# Designing a minibinder for methionyl-tRNA formyltransferase

The edge of a beta strand poses a double chemical problem. Its backbone needs hydrogen-bond partners to replace any water that is displaced, while the greasy side chains around it need nonpolar cover. A binder faces both demands on this target, methionyl-tRNA formyltransferase from Gammaproteobacteria.

The target sequence, which may be only part of the protein: MSDSLRIIFAGTPDFAARHLAALLSTQHHIVGVLTPPDKPAGRGKKLTINPVKELALTNNIPVYQPTSLKPEENHEWIKALQPDVMIVVAYGMILPQSST

The starting binder, 92 residues long: ESIKVKIIIRFKKGDIEKELTIEFEFFPENPEFIRILVMLGDSPIQVVFSAEKKDENEIEIKIFTSGNSLFKALIKIKVEKGSNKKIDIIIN

Predicted starting complex, target first:
């Protein structure tokens, strides 16, 4: 118990999903998964579920897909999950954070 | 197949210790970046891991900190294929 972490995982492609899968086999709790909004892909441009979202849904993990990463729009739901850490692997919708 | 290296991150706050293992997989053409935002302490700490193959048996891992004053340094470590490297993060 005391060595369990509450984790929010963020990512998009297959290799990010492999990290999520590895985490799912640990004692830690994946309390939420963050992915970009679904995008049209392939022929016909149908909306396609990315690998991270697919794995999260398969494991009944809540998925969050905000259109903005501004703290003031997201800090409430993130704090409600009480995460110990957030792990980000190839999230894709990198934030502007500006760091120029 | 792929070359794998495990990084064992230990988060320490007082007498409490929690451990997270990250396994980097090397793919010939793409370095891997993993960003961890640690929210266990009074202020968030961001740690970025970047892994890149140096030799057939050696991977260089760069560790960047930003945002918080606890970790404001670039640290480079070289890790042999198949090895484990432990990194301690002290949380106030």
């Amino acid at each position: 118990m005391s060595d369990s972490l509450r984790i929010i995982f963020a990512g998009t492609p297959d290799f990010a999903a492999r990290h999520l899968a590895a985490l799912l086999s640990t004692q830690h709790h994946i309390v939420g998964v963050l992915t970009p909004p679904d995008k049209p892909a392939g022929r016909g441009k149908k909306l396609t579920i990315n690998p991270v979202k697919e794995l999260a849904l398969t494991n009944n993990i809540p998925v969050y897909q905000p259109t903005s990463l501004k703290p003031e729009e997201n800090h409430e739901w993130i704090k409600a999950l009480q995460p110990d850490v957030m792990i980000v692997v190839a999230y894709g919708m990198i934030l502007p954070q500006s760091s120029t | 197949e792929s070359i794998k290296v495990k990084i064992i991150i230990r988060f320490k706050k007082g007498d409490i210790e929690k451990e997270l293992t990250i396994e980097f997989e090397f793919f010939p053409e793409n370095p891997e970046f993993i960003r961890i935002l640690v929210m266990l302490g009074d202020s968030p700490i961001q740690v970025v891991f970047s892994a890149e193959k140096k030799d057939e048996n050696e991977i260089e891992i760069k560790i960047f900190t930003s945002g918080n004053s606890l970790f404001k340094a670039l640290i480079k470590i070289k890790v042999e294929k198949g090895s484990n490297k432990k990194i301690d993060i002290i949380i106030n």

All structures and binding outcomes here are computed predictions, not laboratory measurements. Each trial makes one or more swaps in the current lead, the best binder so far. Residues belong to the binder unless marked as the target's.

## Trial 1

K53, on the binder's fourth strand, has no lasting contact with the target. Does K53->M tighten or loosen the modelled complex?

It loosens it greatly, and the binder can no longer be placed with confidence. The contacts do not explain why losing this charge matters.

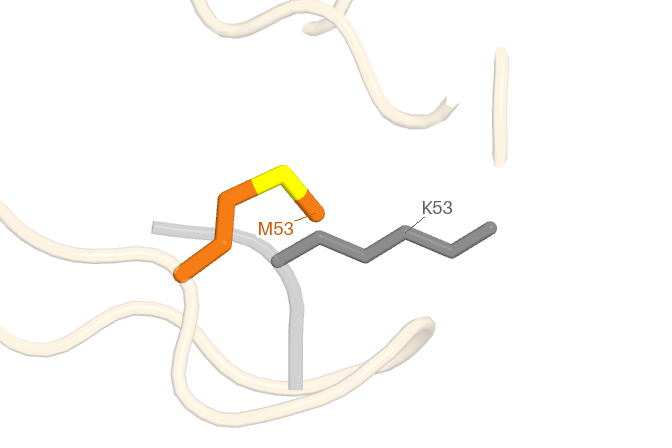
K53->M overlaid on the earlier pose, with the old side chain gray and the new one orange; target residues, blue in close-ups, are too distant to appear. The close-ups each come from a single predicted structure, whose polar contacts are dashed; a bond that most other predictions lack is treated as absent in the text.

## Trial 2

E19 has a backbone hydrogen bond to target H28, F33 grazes target V88, V89 and A90, and L37 pairs its backbone with target M86. Is a variant with E19->N, F33->Y and L37->I predicted to bind worse than the current lead?

Yes, far worse. No reliable binding position emerges, and the blame cannot be assigned to any one swap.

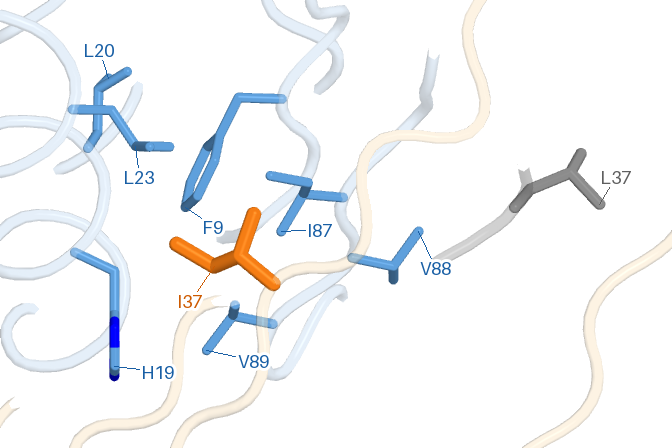
L37->I overlaid on the earlier pose, with target residues including H19, L23 and I87.

## Trial 3

F11 rests against target L5 and V85, F33 skims the target around V88, and M39 lies on target P83 and M86 while bonding to the backbone of target D84. Are F11->Y, F33->Q and M39->Y a help, a hindrance or neither?

A large hindrance to predicted binding, leaving the pose uncertain. Polar groups may be costly at these greasy contacts, though the swaps are not tested separately.

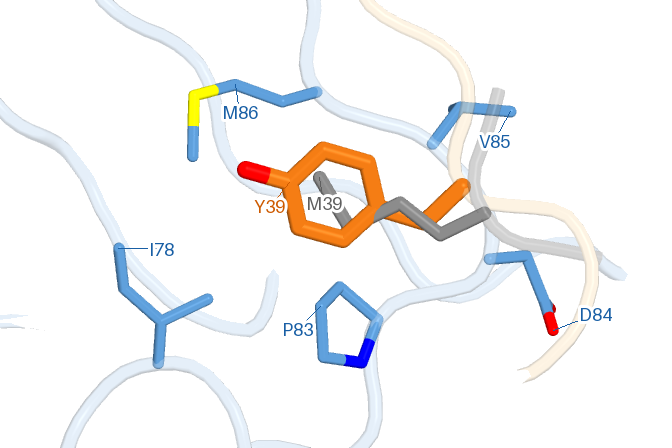
M39->Y overlaid on the earlier pose, beside target I78 and P83 through M86.

## Trial 4

E23 brushes target H19, E32 hydrogen-bonds to it, and I36 lightly meets target V85 through I87. Do E23->Q, E32->D and I36->F tighten or loosen the modelled complex?

They loosen it sharply, so the starting design remains the current lead. The shorter aspartate might miss its partner, or the ring might crowd the strand, but without a dependable pose these are guesses.

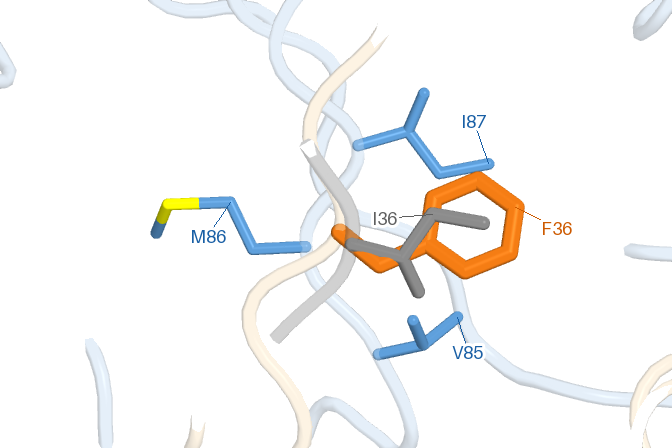
I36->F beside target V85, M86 and I87.

## Trial 5

R35 pairs its backbone with target V88. M39 does the same with target D84 and touches target P83 and M86, while K85 has no steady partner on the target. Is predicted binding worse with R35->L, M39->W and K85->A?

No, it is better, and all three swaps enter the current lead. Both backbone pairings survive. L35 adds side-chain contact with target V88, W39 spreads over target I78 and P83 through M86, and A85 stays out of contact. Nearby, I22 reaches target I87, and T21 replaces E19 in bonding to target H28. Extra nonpolar cover around the paired strands probably helps, though no single swap can take the credit.

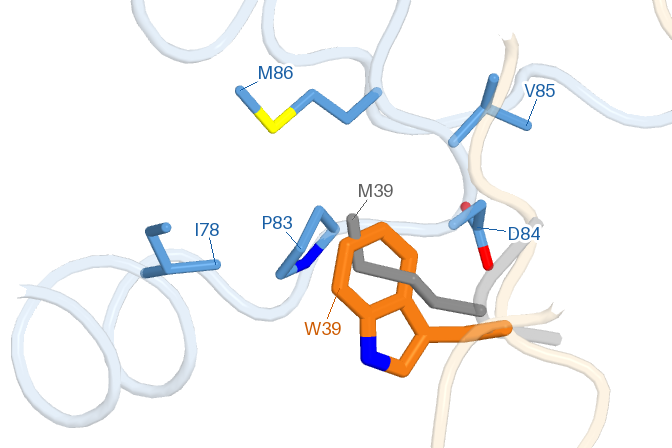
M39->W among target I78, P83, D84, V85 and M86.

## Trial 6

F33, on the third strand, now only grazes target V88. Is F33->T a help, a hindrance or neither for predicted binding?

Neither, really, and it is not kept. T33 brushes target V88 and A90. E32 gains a hydrogen bond to target H19, perhaps offsetting contacts lost by L20, T21 and I22.

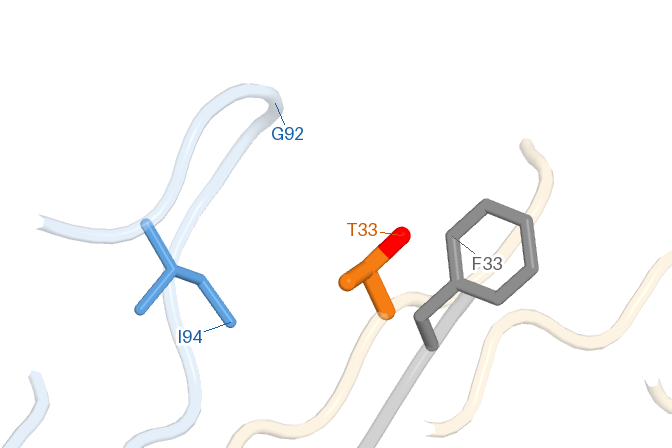
F33->T with target G92 and I94.

## Trial 7

L37 meets target M86 through both backbone bonding and packing. Does L37->I tighten or loosen the modelled complex?

Neither; it is about the same, and leucine stays. I37 preserves both interactions, which may explain the tie, while I22 gains contact with target L23.

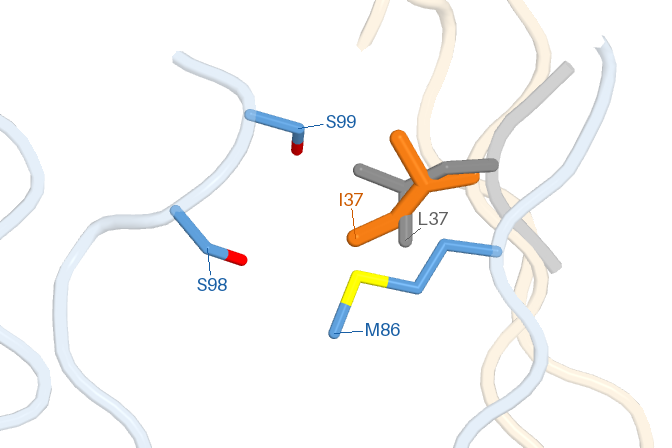
L37->I near target M86, S98 and S99.

## Trial 8

S50 sits on the fourth strand without a steady target contact. Is the S50->T variant predicted to bind worse?

No, the two are comparable, and the current lead stands. T50 also stays clear of the target, so its extra methyl group probably has little to act on.

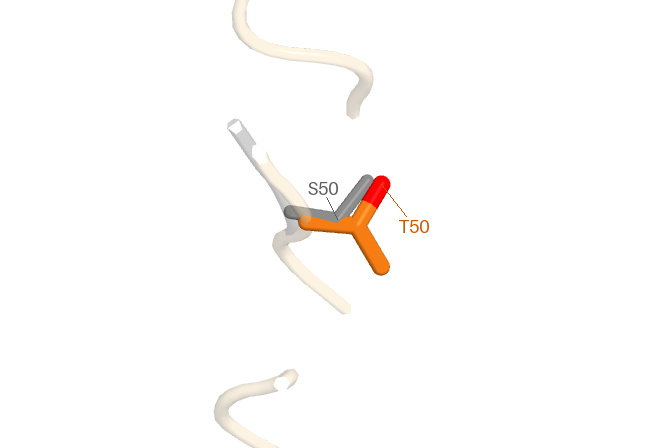
S50->T, with no target residue near enough to draw.

## Trial 9

F24 skims target H19, L35 bonds to and rests on target V88, and V38 leans on target V85. What is the verdict on F24->V, L35->M and V38->T?

They greatly hinder predicted binding. The binder moves: V24 still skims target H19, M35 trades its backbone bond for contact with target I87 and V89, and T38 pairs with target M86. K18 loses its salt bridge to target D84. Since target M86 pairs with position 37 in the current lead, the strands seem to have slipped out of register.

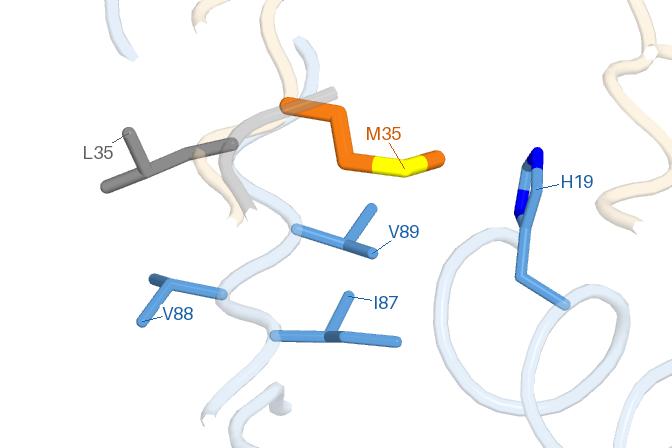
L35->M with target H19, I87, V88 and V89.

## Trial 10

The same F24, L35 and V38 lie by target H19, V88 and V85, respectively. Do F24->Y, L35->F and V38->Q tighten or loosen the modelled complex?

They loosen it severely. Y24 settles against target H19, but the binder is displaced, with F35 on target I87 and V89 and Q38 paired with target M86. The backbone bond to target V88 is gone, suggesting the same slip.

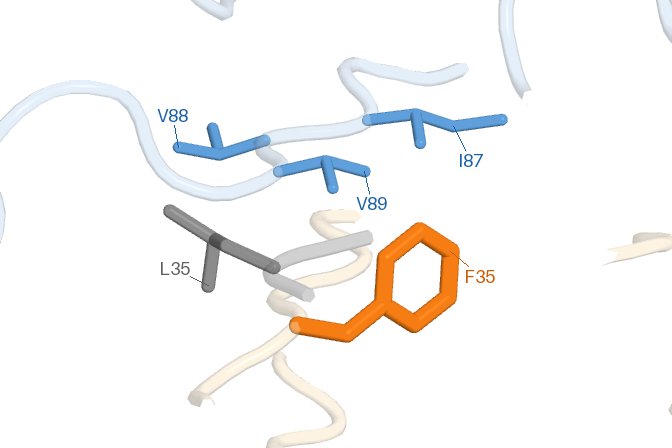
L35->F near target I87, V88 and V89, with the old binder overlaid on the new pose.

## Trial 11

L35 holds target V88 by backbone and side chain. Is predicted binding worse with L35->F alone?

No, it is comparable, and leucine is retained. F35 keeps the backbone bond, though the packing is lost. The previous setback therefore probably involves the swaps at 24 or 38, alone or combined with this ring.

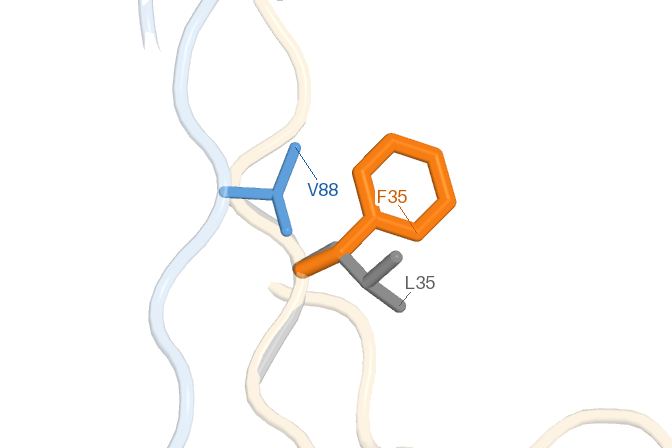
L35->F beside target V88.

## Trial 12

In the current lead, E32 lies against target F15. Does E32->L help predicted binding, hinder it or do neither?

It helps, and the swap joins the current lead. L32 touches the same ring, and a hydrocarbon side chain likely suits that surface better than a carboxylate, which prefers water. Elsewhere, E19 gains contact with target S2 and I22 with target L23, while E25 leaves target F15.

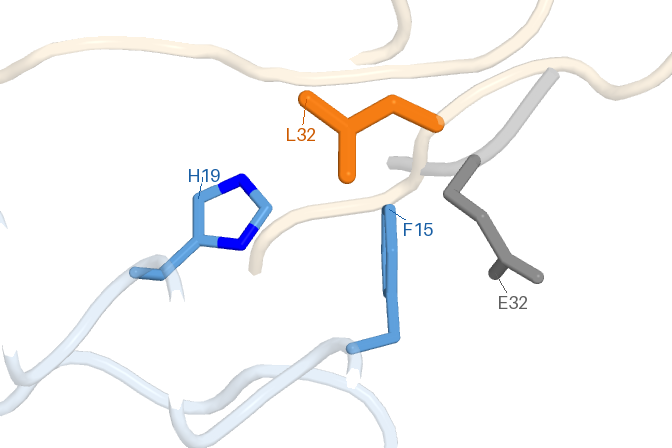
E32->L beside target F15 and H19.

## Trial 13

L37 still pairs its backbone with target M86. With L32 in place, does L37->I tighten or loosen the modelled complex?

It loosens it. I37 keeps the bond and even adds packing against target M86, so the contacts offer no explanation. A swap that is neutral in one design can be costly in another.

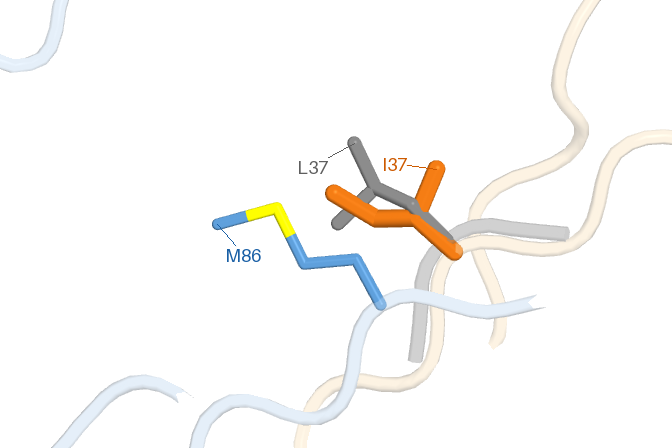
L37->I beside target M86.

## Trial 14

F33 remains in glancing contact with target V88. Is F33->T predicted to bind worse than the updated current lead?

Yes, worse. T33 makes the same faint contact, leaving the cause unclear. The ring may support the binder's own shape in a way that matters more now than in trial 6.

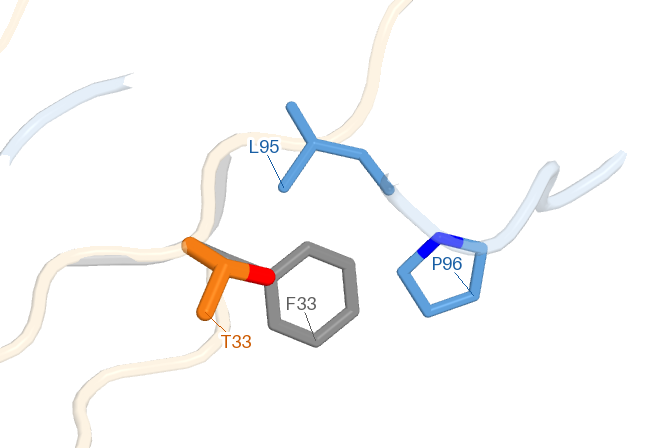
F33->T with target L95 and P96.

## Trial 15

E19 hydrogen-bonds to target S2, L35 pairs with target V88 and touches target L95, and V38 brushes target D84 and V85. Are E19->K, L35->W and V38->F a help, a hindrance or neither?

A major hindrance in the prediction. K19 loses the bond and only grazes target M1 and L5. W35 keeps its pairing and reaches target P71, and F38 presses on target V85. However, the binder shifts, and K18 and T21 lose contacts. The combined bulk may pry the second strand from its place.

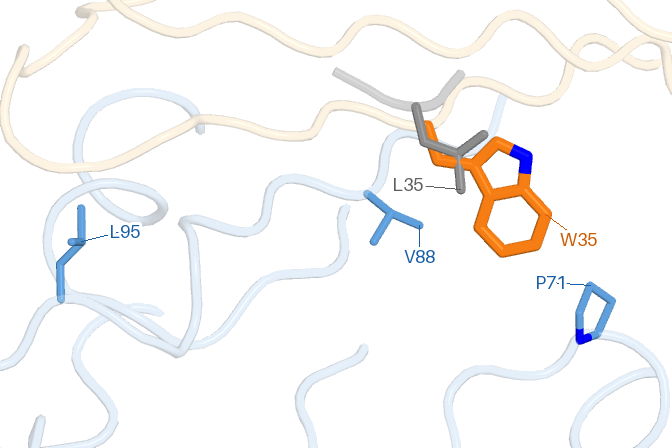
L35->W among target P71, V88 and L95.

## Trial 16

I22 nestles against target L23 and I87, while V48 and I91 have no lasting target contact. Do I22->M, V48->D and I91->H tighten or loosen the modelled complex?

They loosen it. M22 keeps those partners and adds target H19, while D48 and H91 remain off the interface. Polar replacements for greasy strand residues may weaken the binder's fold, although M22 cannot be cleared of blame.

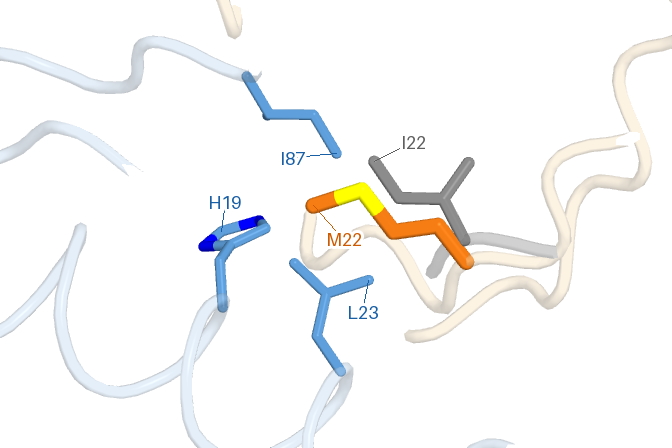
I22->M among target H19, L23 and I87.

## Trial 17

F33 skims target V88, L37 pairs with target M86, and K78 sits in a loop without steady target contact. Is predicted binding worse with F33->T, L37->I and K78->R together?

Yes, worse. The old contacts persist, I37 adds packing against target M86, and R78 finds no partner. The first two swaps each hurt this lead alone, so they plausibly account for the loss.

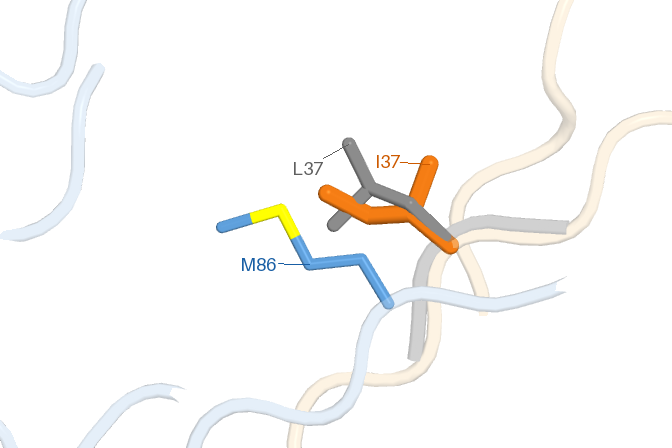
L37->I next to target M86.

## Trial 18

F24 lightly meets target H19, and loop residues S66 and G67 make no stable target contact. Do F24->Q, S66->K and G67->T help, hinder or do neither?

They hinder predicted binding. Contacts at the swapped positions are unchanged, and L32 gains target H19, but I22 leaves target L23 and I87, and E25 loses its salt bridge to target R18. The cost may come from disturbing the second strand on either side of position 24.

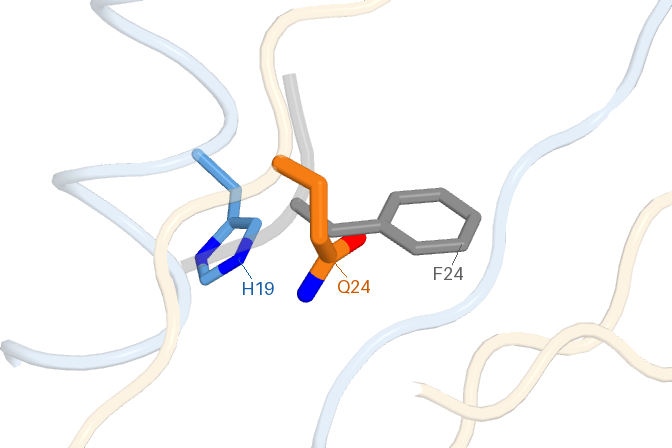
F24->Q beside target H19.

## Trial 19

F24 grazes target H19, while F49 and G67 lie off the interface. Do F24->I, F49->L and G67->V tighten or loosen the modelled complex?

Neither; it is essentially unchanged, and the current lead stays. I24 still grazes target H19, and L49 and V67 make no steady contact. Apparently neither a ring at 24 nor glycine at 67 is essential.

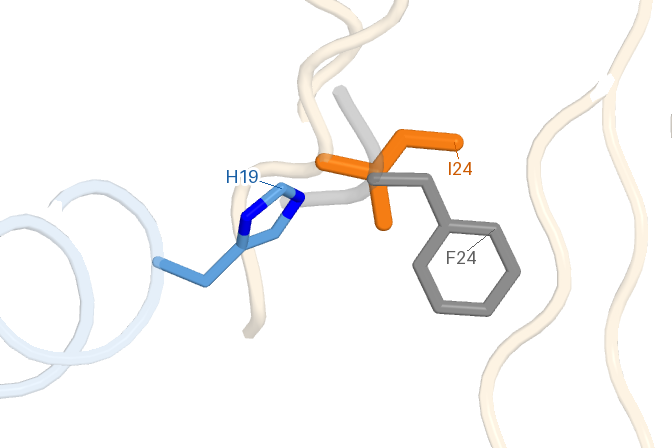
F24->I beside target H19.

## The resulting design

The best design comes from trial 12 and carries E32->L, R35->L, M39->W and K85->A. It is predicted to bind far better than the start, with a confidently modelled interface.

Its sequence: ESIKVKIIIRFKKGDIEKELTIEFEFFPENPLFILILVWLGDSPIQVVFSAEKKDENEIEIKIFTSGNSLFKALIKIKVEKGSNAKIDIIIN

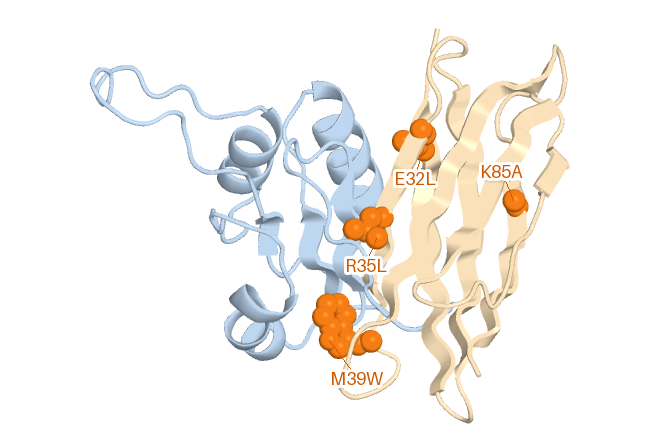
The final complex, with the target pale blue, the binder pale orange and the side chains that differ from the start as orange spheres.

## What this target wants from a binder

The predictions favor a strand held in register, with the backbones of binder positions 35, 37 and 39 bonded to target V88, M86 and D84. Around these bonds they favor nonpolar cover. Leucine at 32, against target F15, is the only gain traced to a single swap. Leucine at 35 and tryptophan at 39 arrive in a shared gain, covering target V88 and L95 and the patch around target I78 and P83. I34 adds cover for target V89.

The binder's second strand supplies greasy L20 and I22 against target L5, L23 and I87, and a backbone bond from T21 to target H28. Complementary charges flank them, with K18 meeting target D84 and E25 meeting target R18.

The predictions also favor keeping F33 and L37 once L32 is present, and keeping K53 despite its lack of target contact. They disfavor changing 35 and 38 together, since every variant that does so displaces the binder, and they suggest caution over polar swaps at greasy strand positions. Added contact appears worthwhile only when the strand pairing and the neighboring interactions survive.